# Editing a minibinder against an Lrp/AsnC family regulator

The target is an Lrp/AsnC family transcriptional regulator from Actinomycetota, possibly a single domain of it.

Target sequence: MDATDRRIIGLLQRDARLTYAEVGAAVGLAASSVHDRVRKLEKAGVIRGYRAEVQLDRVGWPITAFVSLALRASSPTDIPGRVAEFPLVESCYSVAGERSYVLVVRAPSTRALEELLDALRGKLEVVTSSTVVLSTPFEHRAVVPTS

Starting binder, 94 residues: SSEFTEEIKKLIREEFEKAVEELRKRGLTNSEDLREKGEIYITEAMIDLAKKLEKKGMTLSVEIGEDNTVTFTVRTPSGKVLTLEEKISEALAQ

A model of the two together, with the target as the first chain:
């Protein structure tokens, strides 16, 4: 990974619809050279994919919550695998502390969030603590510099 | 001014009472249910008001204490602070 690769990543992180010619103009490379570098970054798993960023509250998912899980002795050993079965769970993080995880949950209603919490506790025998997001001033800002 | 403060307090109280009514309808009235699920309903009820206040440069904070006392705090761009407390148990009793 060299400095040019990092600049390419930064540009794509800000606008993944840039053509390889446009990226090349910005970094001083031919489009074919950019294409080769991007393919290598994808193969290496540095670029993991491309997704549209969506304002979820405008498409029926207005509720975001951070859900902390604390395991009990009876909890399953594969918490990440088990929580992945719940479609409202967007992300699962193993966090500092003993047997602790934080989930990012996106829900269409308070009822749906309540039902998810009940299912997590019942199926995984975990203790849950939820923090509901009031608003999102910003998120998903590109952090890789372009220079 | 005091008229601006009263308007904001009135809006917060209205949303709080709606959330309490939902908790009552769901039977979520004991201290354990309120501790785990009360915050979800109270905070969700404030989302739209929080967004409206944010557009005016104000921030709304919601805190639920151990005794299910909810503290609402609004901060203005000038640094003025407005605080309102409500007790879920007292509202449920009404």
């Amino acid at each position: 990974m060299d400095a040019t690769d990092r600049r390419i990543i930064g540009l794509l992180q800000r606008d993944a619809r840039l053509t390889y010619a446009e990226v090349g103009a910005a970094v001083g490379l031919a489009a074919s050279s950019v294409h080769d570098r991007v393919r290598k970054l994808e193969k290496a798993g540095v670029i993991r994919g491309y997704r549209a960023e969506v304002q979820l509250d405008r498409v029926g998912w207005p509720i975001t919550a951070f859900v902390s899980l604390a395991l009990r002795a009876s909890s399953p050993t594969d918490i990440p695998g088990r929580v992945a079965e719940f479609p409202l769970v967007e992300s699962c993080y193993s966090v500092a502390g003993e047997r602790s995880y934080v989930l990012v949950v996106r829900a269409p209603s308070t009822r749906a969030l309540e039902e998810l919490l009940d299912a997590l506790r019942g199926k995984l025998e975990v203790v849950t603590s939820s923090t509901v997001v009031l608003s999102t001033p910003f998120e998903h800002r590109a952090v890789v510099p372009t220079s | 001014s005091s008229e601006f403060t009263e308007e904001i307090k009135k809006l917060i109280r209205e949303e709080f009472e709606k959330a309490v009514e939902e908790l009552r309808k769901r039977g979520l009235t004991n201290s354990e249910d309120l501790r785990e699920k009360g915050e979800i309903y109270i905070t969700e009820a404030m989302i739209d008001l929080a967004k409206k206040l944010e557009k005016k440069g104000m921030t709304l904070s919601v805190e639920i204490g151990e005794d299910n006392t909810v503290t609402f705090t609004v901060r203005t761009p000038s640094g003025k602070v407005l605080t309102l407390e409500e007790k879920i148990s007292e509202a449920l009793a009404q």

The target site includes a helical stretch from Thr110 to Arg121, a strand and loop from Ser130 to Pro137, and nearby Asp57, Pro62 and Ile63. All structures and outcomes here are computed predictions, not measurements, and real binding may differ.

Each candidate is made from the parent sequence, meaning the best design so far. The first parent is the starting binder, which cannot be placed reliably on the target.

## Candidate 1: Ile47Thr/Ala50Ile

Relative to the parent sequence, Ile47Thr/Ala50Ile makes the predicted interaction weaker. Both edits sit in the binder's second helix. Neither design has a dependable placement, so contacts cannot explain the drop. The parent stays.

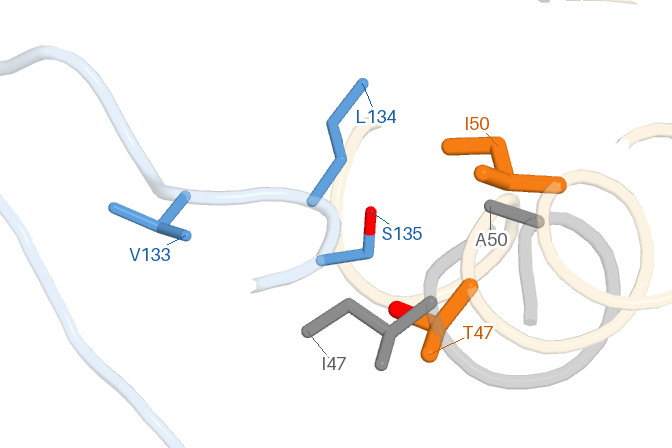
Ile47Thr/Ala50Ile near target Val133, Leu134 and Ser135, with old side chains gray, new ones orange and target residues blue. Only one of the repeated predictions is pictured each time, with dashes for its possible hydrogen bonds; the text goes by what most predictions agree on, which may be fewer bonds.

## Candidate 2: Arg26Phe/Leu28Ala

The model suggests that Arg26Phe/Leu28Ala lowers affinity. The edits remove a charge from the binder's first helix and trim the following loop's leucine. The complex remains too uncertain to interpret, and neither is kept.

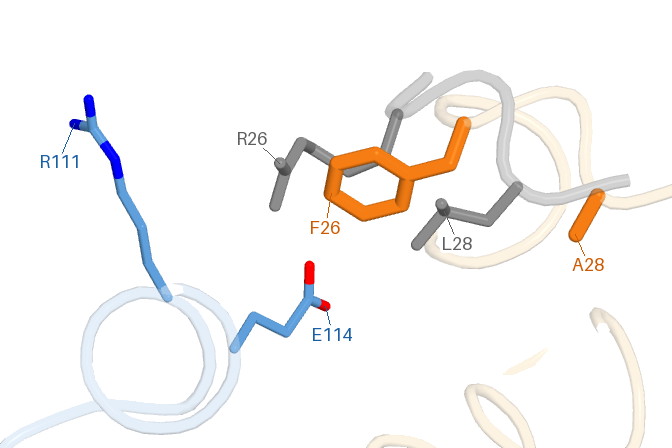
Arg26Phe/Leu28Ala with target Arg111 and Glu114.

## Candidate 3: Lys37Asn/Ile47Arg

For Lys37Asn/Ile47Arg, the prediction is improved binding over the parent sequence. The binder now has a defined position, with its second helix against the site. Its Arg47 rests on target Pro62 and Leu134, while its Asn37 grazes target Glu114 and Arg121. Arginine's long stem may cover nonpolar surface while its charge stays exposed, but either edit could be responsible. Both carry forward.

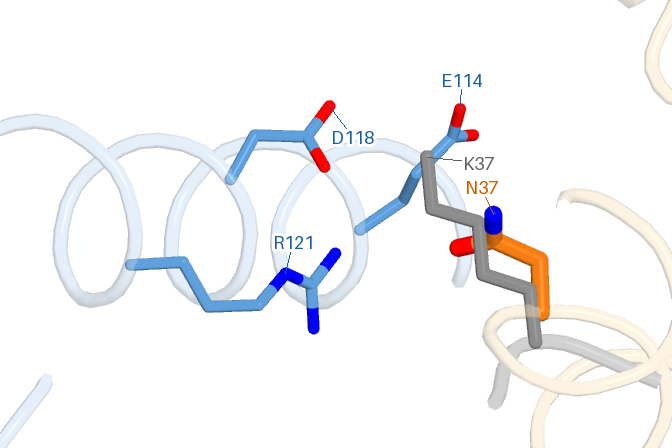
Lys37Asn with target Glu114, Asp118 and Arg121.

## Candidate 4: Tyr41Ile/Lys51Arg

Tyr41Ile/Lys51Arg greatly weakens predicted binding. In the parent's second helix, Tyr41 lies against target Thr110 and Glu114 and hydrogen-bonds to the latter, while Lys51 forms a salt bridge with target Asp57. The candidate loses its defined placement. Isoleucine lacks tyrosine's ring and hydroxyl, a plausible cause, though the other edit may contribute. Both are dropped.

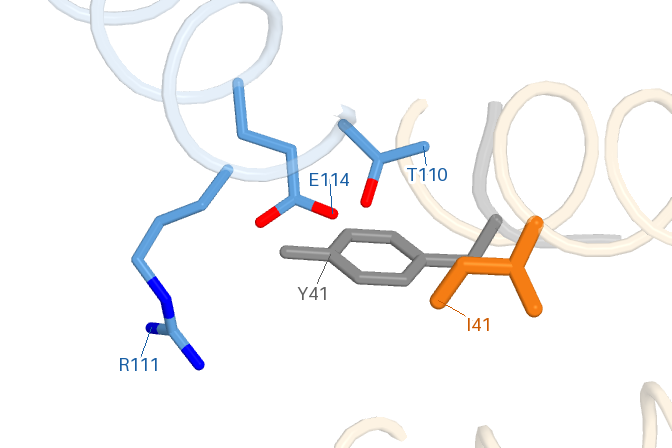
Tyr41Ile with target Thr110, Arg111 and Glu114.

## Candidate 5: Glu39Tyr/Glu44Ala

Compared with the parent sequence, Glu39Tyr/Glu44Ala makes the modelled interaction much stronger. On the binder's second helix, Glu39 brushes target Ser130, whereas Tyr39 has no lasting contact. Binder Glu44 presses on target Ile63, whereas Ala44 only skims Ile63, Thr110 and Val132.

Binder Arg47 now also reaches target Ile63, although binder Glu36 loses its salt bridge to target Arg121. Taking a carboxylate off a nonpolar patch may let the helix seat better, but the edits are not separated. Both carry forward.

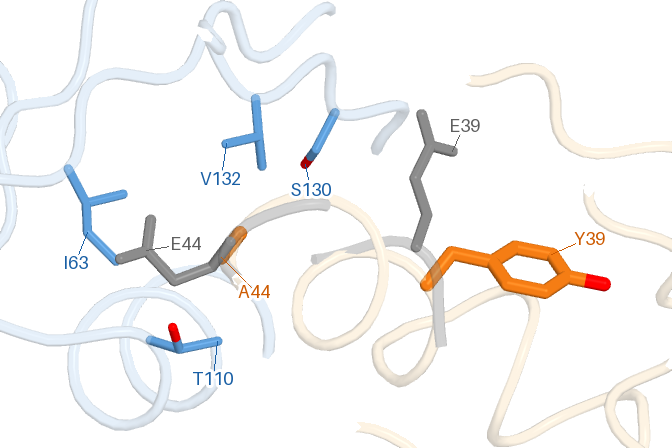
Glu39Tyr/Glu44Ala with target Ile63, Thr110, Ser130 and Val132.

## Candidate 6: Arg26Ala/Ile40Leu

The model suggests that Arg26Ala/Ile40Leu leaves affinity far lower. Binder position 26 loses its salt bridge to target Glu114. In the binder's second helix, Ile40 nestles among target Thr110, Leu113, Glu114, Leu117 and Val132, but Leu40 misses Thr110 and Val132. Binder Asn37 also loses hydrogen bonds to target Asp118 and Arg121. Both edits may hurt, and neither is kept.

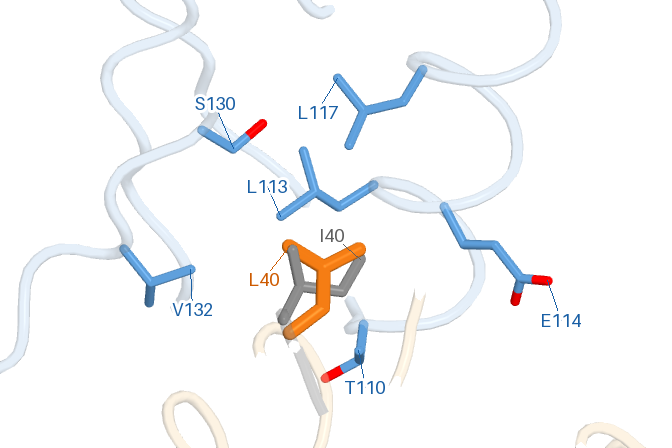
Ile40Leu with target Thr110, Leu113, Leu117 and Val132.

## Candidate 7: Arg26Gln/Ile40Leu

For Arg26Gln/Ile40Leu, the prediction is much weaker binding than the parent's. Glutamine is longer than alanine but also uncharged, and it only brushes target Arg111. The same losses recur, and new contacts from binder Tyr39 to target Thr131 and the Val132 backbone apparently cannot offset them. The parent stands.

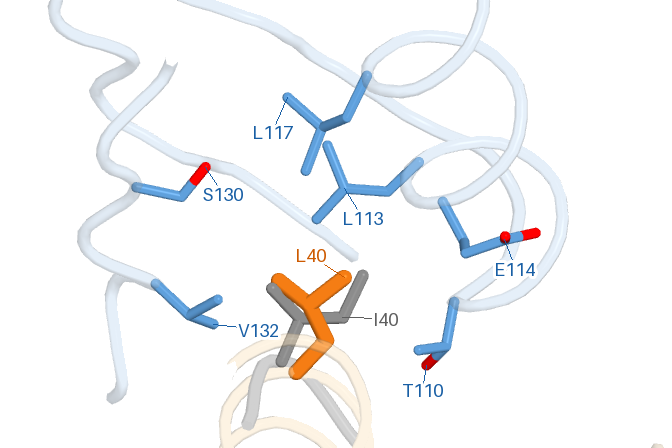
Ile40Leu among target Thr110, Leu113, Glu114, Leu117 and Val132.

## Candidate 8: Asn37Val

Asn37Val leaves predicted binding about unchanged. Valine still rests against target Glu114 but cannot make asparagine's hydrogen bonds to Asp118 and Arg121. Binder Glu36 trades its backbone hydrogen bond with target Arg121 for a salt bridge and gains a hydrogen bond to target Thr128, which may compensate. The parent keeps Asn37.

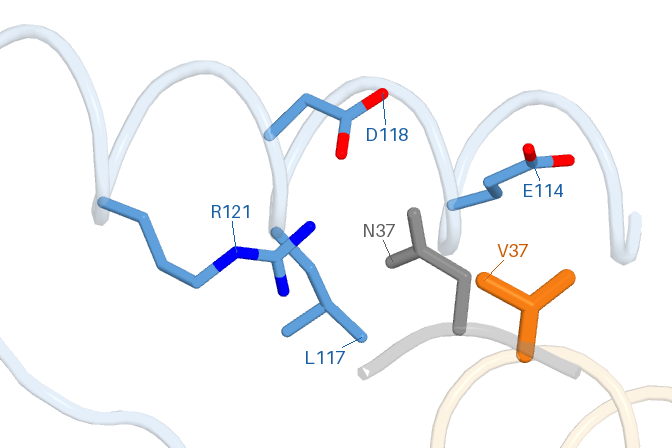
Asn37Val with target Glu114, Leu117, Asp118 and Arg121.

## Candidate 9: Ala44Glu/Leu60Glu

Relative to the parent sequence, Ala44Glu/Leu60Glu makes the computed interaction far weaker, and no reliable placement remains. One edit restores a charge at the position facing target Ile63. The other puts a charge in the binder's first strand, where leucine only grazes target Leu134. An earlier parent docks despite carrying Glu44, so Leu60Glu may add harm, perhaps by disturbing the fold. Both are discarded.

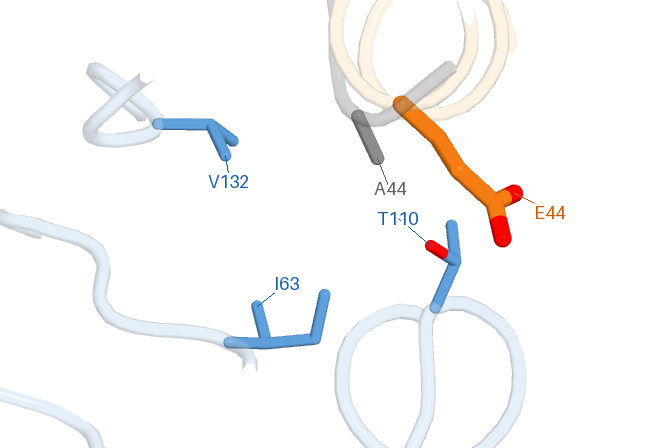
Ala44Glu with target Ile63, Thr110 and Val132.

## Candidate 10: Ile40Met/Met46Ile

The model puts affinity much lower after Ile40Met/Met46Ile. Binder Met40 keeps the contacts with the target helix but loses Val132 on the strand. Further along the binder's helix, position 46 just skims target Leu134 either way. Leucine at 40 also misses target Val132, suggesting that isoleucine's branched shape best spans helix and strand. Neither edit is kept.

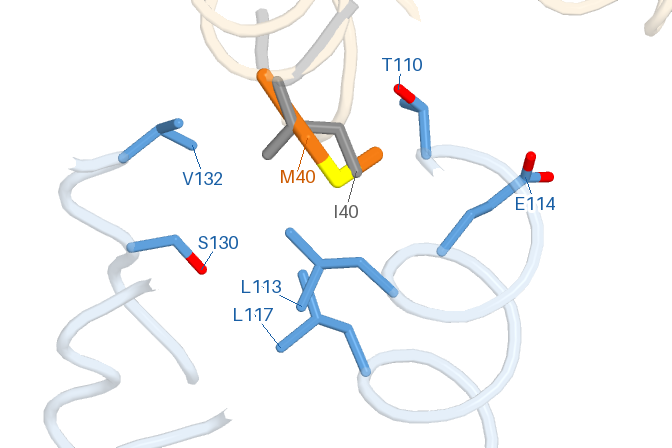
Ile40Met with target Thr110, Leu113, Leu117 and Val132.

## Candidate 11: Arg26Glu/Asn37Lys

For Arg26Glu/Asn37Lys, the computed call is sharply weakened binding. Binder Glu26 pairs with target Arg111 instead of Glu114. Binder Lys37 forms salt bridges with target Glu114 and Asp118 but sits near the positive Arg121, and binder Tyr41 no longer lies against target Glu114. Repulsion and lost packing may outweigh the new charge pairs. The parent stays.

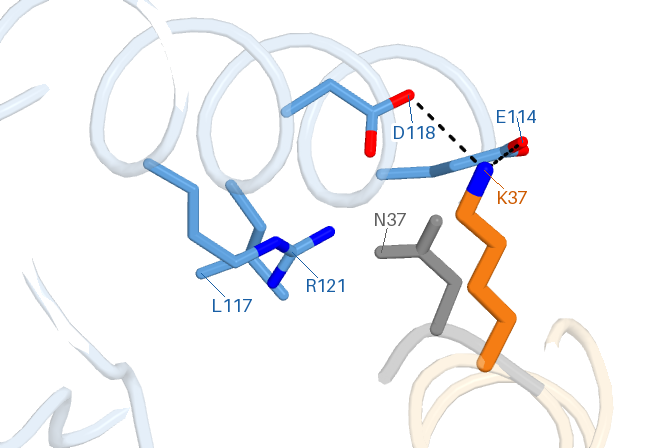
Asn37Lys with target Glu114, Asp118 and Arg121.

## Candidate 12: Ala50Met/Glu54Phe

Ala50Met/Glu54Phe is expected to weaken binding greatly. Late in the binder's second helix, Met50 contacts target Leu134 as alanine does, while Phe54 gives up glutamate's hydrogen bond to target Ser135 and finds no stable partner. Binder Asn37 also loses its hold on target Glu114 and Asp118, so the added bulk may shift the helix. Both edits are dropped.

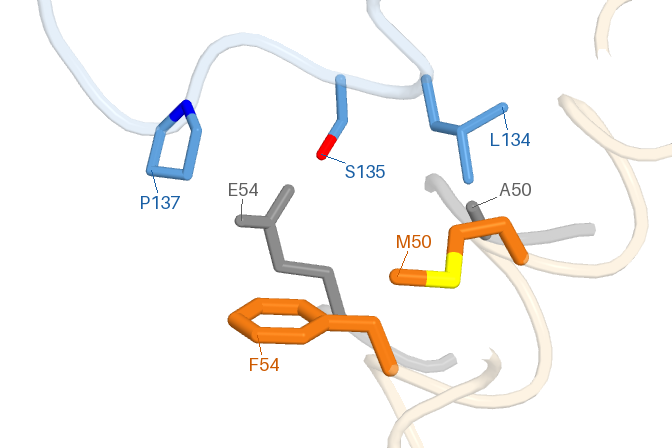
Ala50Met/Glu54Phe with target Leu134, Ser135 and Pro137.

## Candidate 13: Thr43Gln

Against the parent sequence, Thr43Gln makes the predicted interaction stronger. Midway along the binder's second helix, glutamine keeps threonine's packing against target Val132 and adds a hydrogen bond to that residue's backbone. Its longer reach probably brings the amide to the strand's edge. Binder Glu36 also gains packing against target Arg121. The edit carries forward.

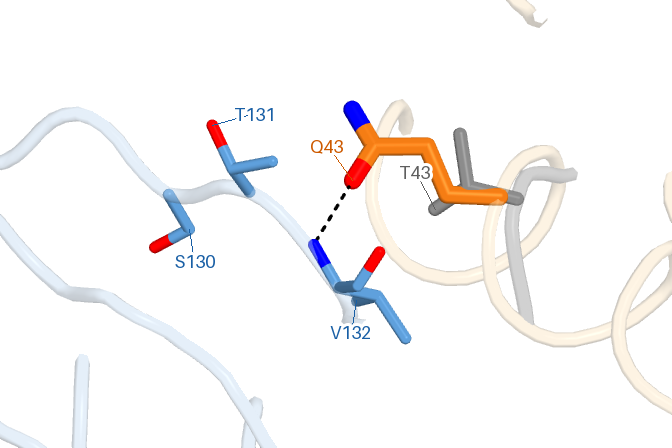
Thr43Gln with target Ser130, Thr131 and Val132.

## Candidate 14: Ala50Ile

The model suggests that Ala50Ile leaves affinity lower than before. Either side chain meets target Leu134, but with isoleucine, binder Lys51 stops resting on target Ser135. Extra bulk may hold this end of the helix away, consistent with the Met50 candidate. Alanine stays.

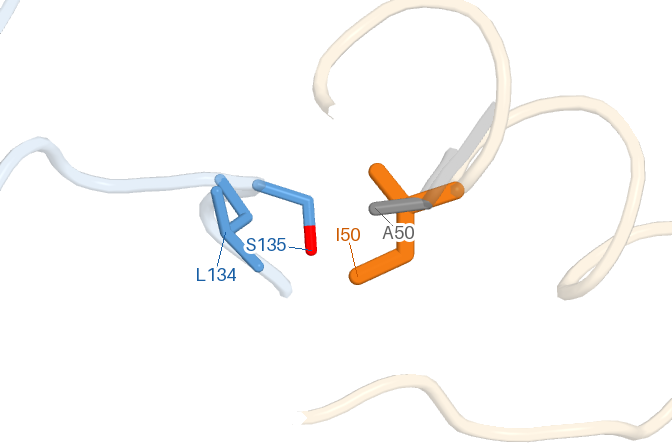
Ala50Ile with target Leu134 and Ser135.

## Candidate 15: Glu36Gln/Asn37Asp

For Glu36Gln/Asn37Asp, predicted binding is weakened relative to the parent sequence. Both second-helix residues engage target Arg121, Gln36 through an added hydrogen bond and Asp37 through a salt bridge. However, the aspartate loses asparagine's hydrogen bond to target Asp118 and brings negative charge close to both Glu114 and Asp118. That repulsion may dominate. Neither edit is kept.

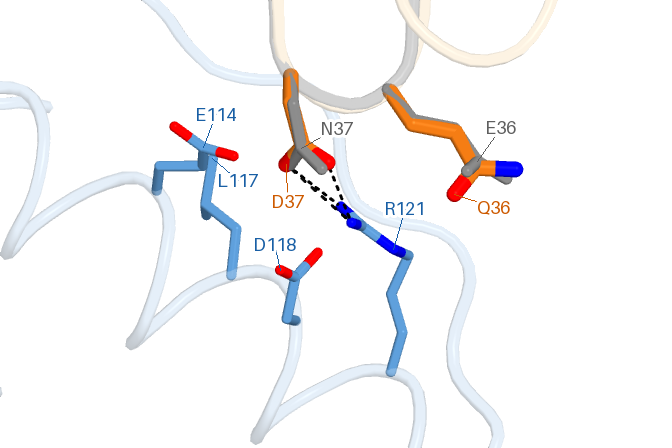
Glu36Gln/Asn37Asp with target Glu114, Asp118 and Arg121.

## Candidate 16: Leu28Phe/Gln43Arg

Leu28Phe/Gln43Arg severely weakens modelled binding. In the parent, loop residue Leu28 lightly touches target Glu114, and Gln43 bonds to the backbone of target Val132. The candidate has no trustworthy placement. Arginine may fit poorly against the strand, or phenylalanine may disturb the loop, but contacts cannot settle this. The parent stands.

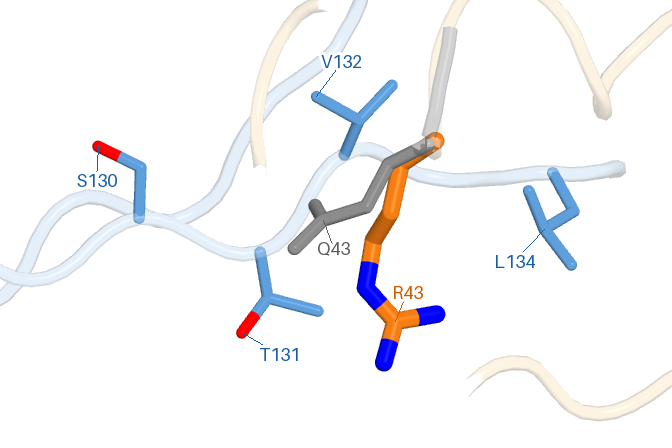
Gln43Arg, overlaid on the parent's pose, with target Ser130, Thr131, Val132 and Leu134.

## Candidate 17: Arg26Gln

Relative to the parent sequence, Arg26Gln makes the predicted interaction weaker. Glutamine replaces a like-charge approach to target Arg111 with a hydrogen bond, but forfeits the salt bridge to target Glu114, which appears to matter more. The drop is milder than for Arg26Gln/Ile40Leu on an earlier parent, suggesting that Ile40Leu has its own cost. Arginine stays.

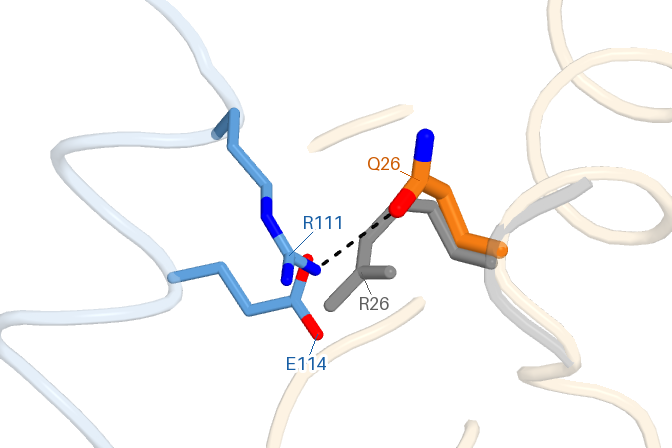
Arg26Gln with target Arg111 and Glu114.

## The final design

The best design is candidate 13, carrying Lys37Asn/Glu39Tyr/Thr43Gln/Glu44Ala/Ile47Arg. Its interface is modelled with confidence, and it is predicted to bind far better than the start.

Final sequence: SSEFTEEIKKLIREEFEKAVEELRKRGLTNSEDLRENGYIYIQAAMRDLAKKLEKKGMTLSVEIGEDNTVTFTVRTPSGKVLTLEEKISEALAQ

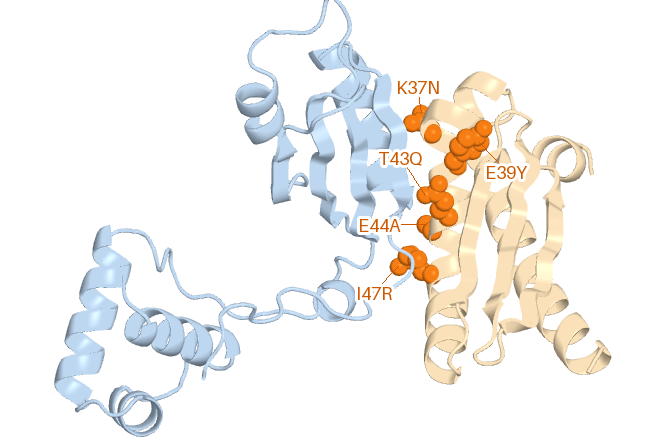
The whole final complex, with the target pale blue, the binder pale orange and side chains that differ from the start as orange spheres.

## What this target wants from a binder

The predictions favor a helix laid across the target's helix and strand. At its center, binder Ile40 spans target Leu113, Leu117 and Val132, while binder Gln43 offers an amide to the strand's backbone. Target Glu114 is best served by a positive charge at binder position 26 and a tyrosine at 41. Further along, binder Arg47 covers target Ile63 and Leu134 and bonds to the Pro62 backbone, and binder Lys51 and Glu54 supply polar partners for target Asp57 and Ser135.

The predictions also favor small side chains at binder positions 44 and 50, and a neutral one, asparagine or valine, at 37, which faces both acidic and basic target residues. They disfavor charge at binder position 37, glutamate at 44, bulk at 50, reshaping Ile40 and removing the charge of Arg26. Only Asn37Val, Thr43Gln, Ala50Ile and Arg26Gln are tested alone, so the other preferences are inferred from paired edits and modelled contacts.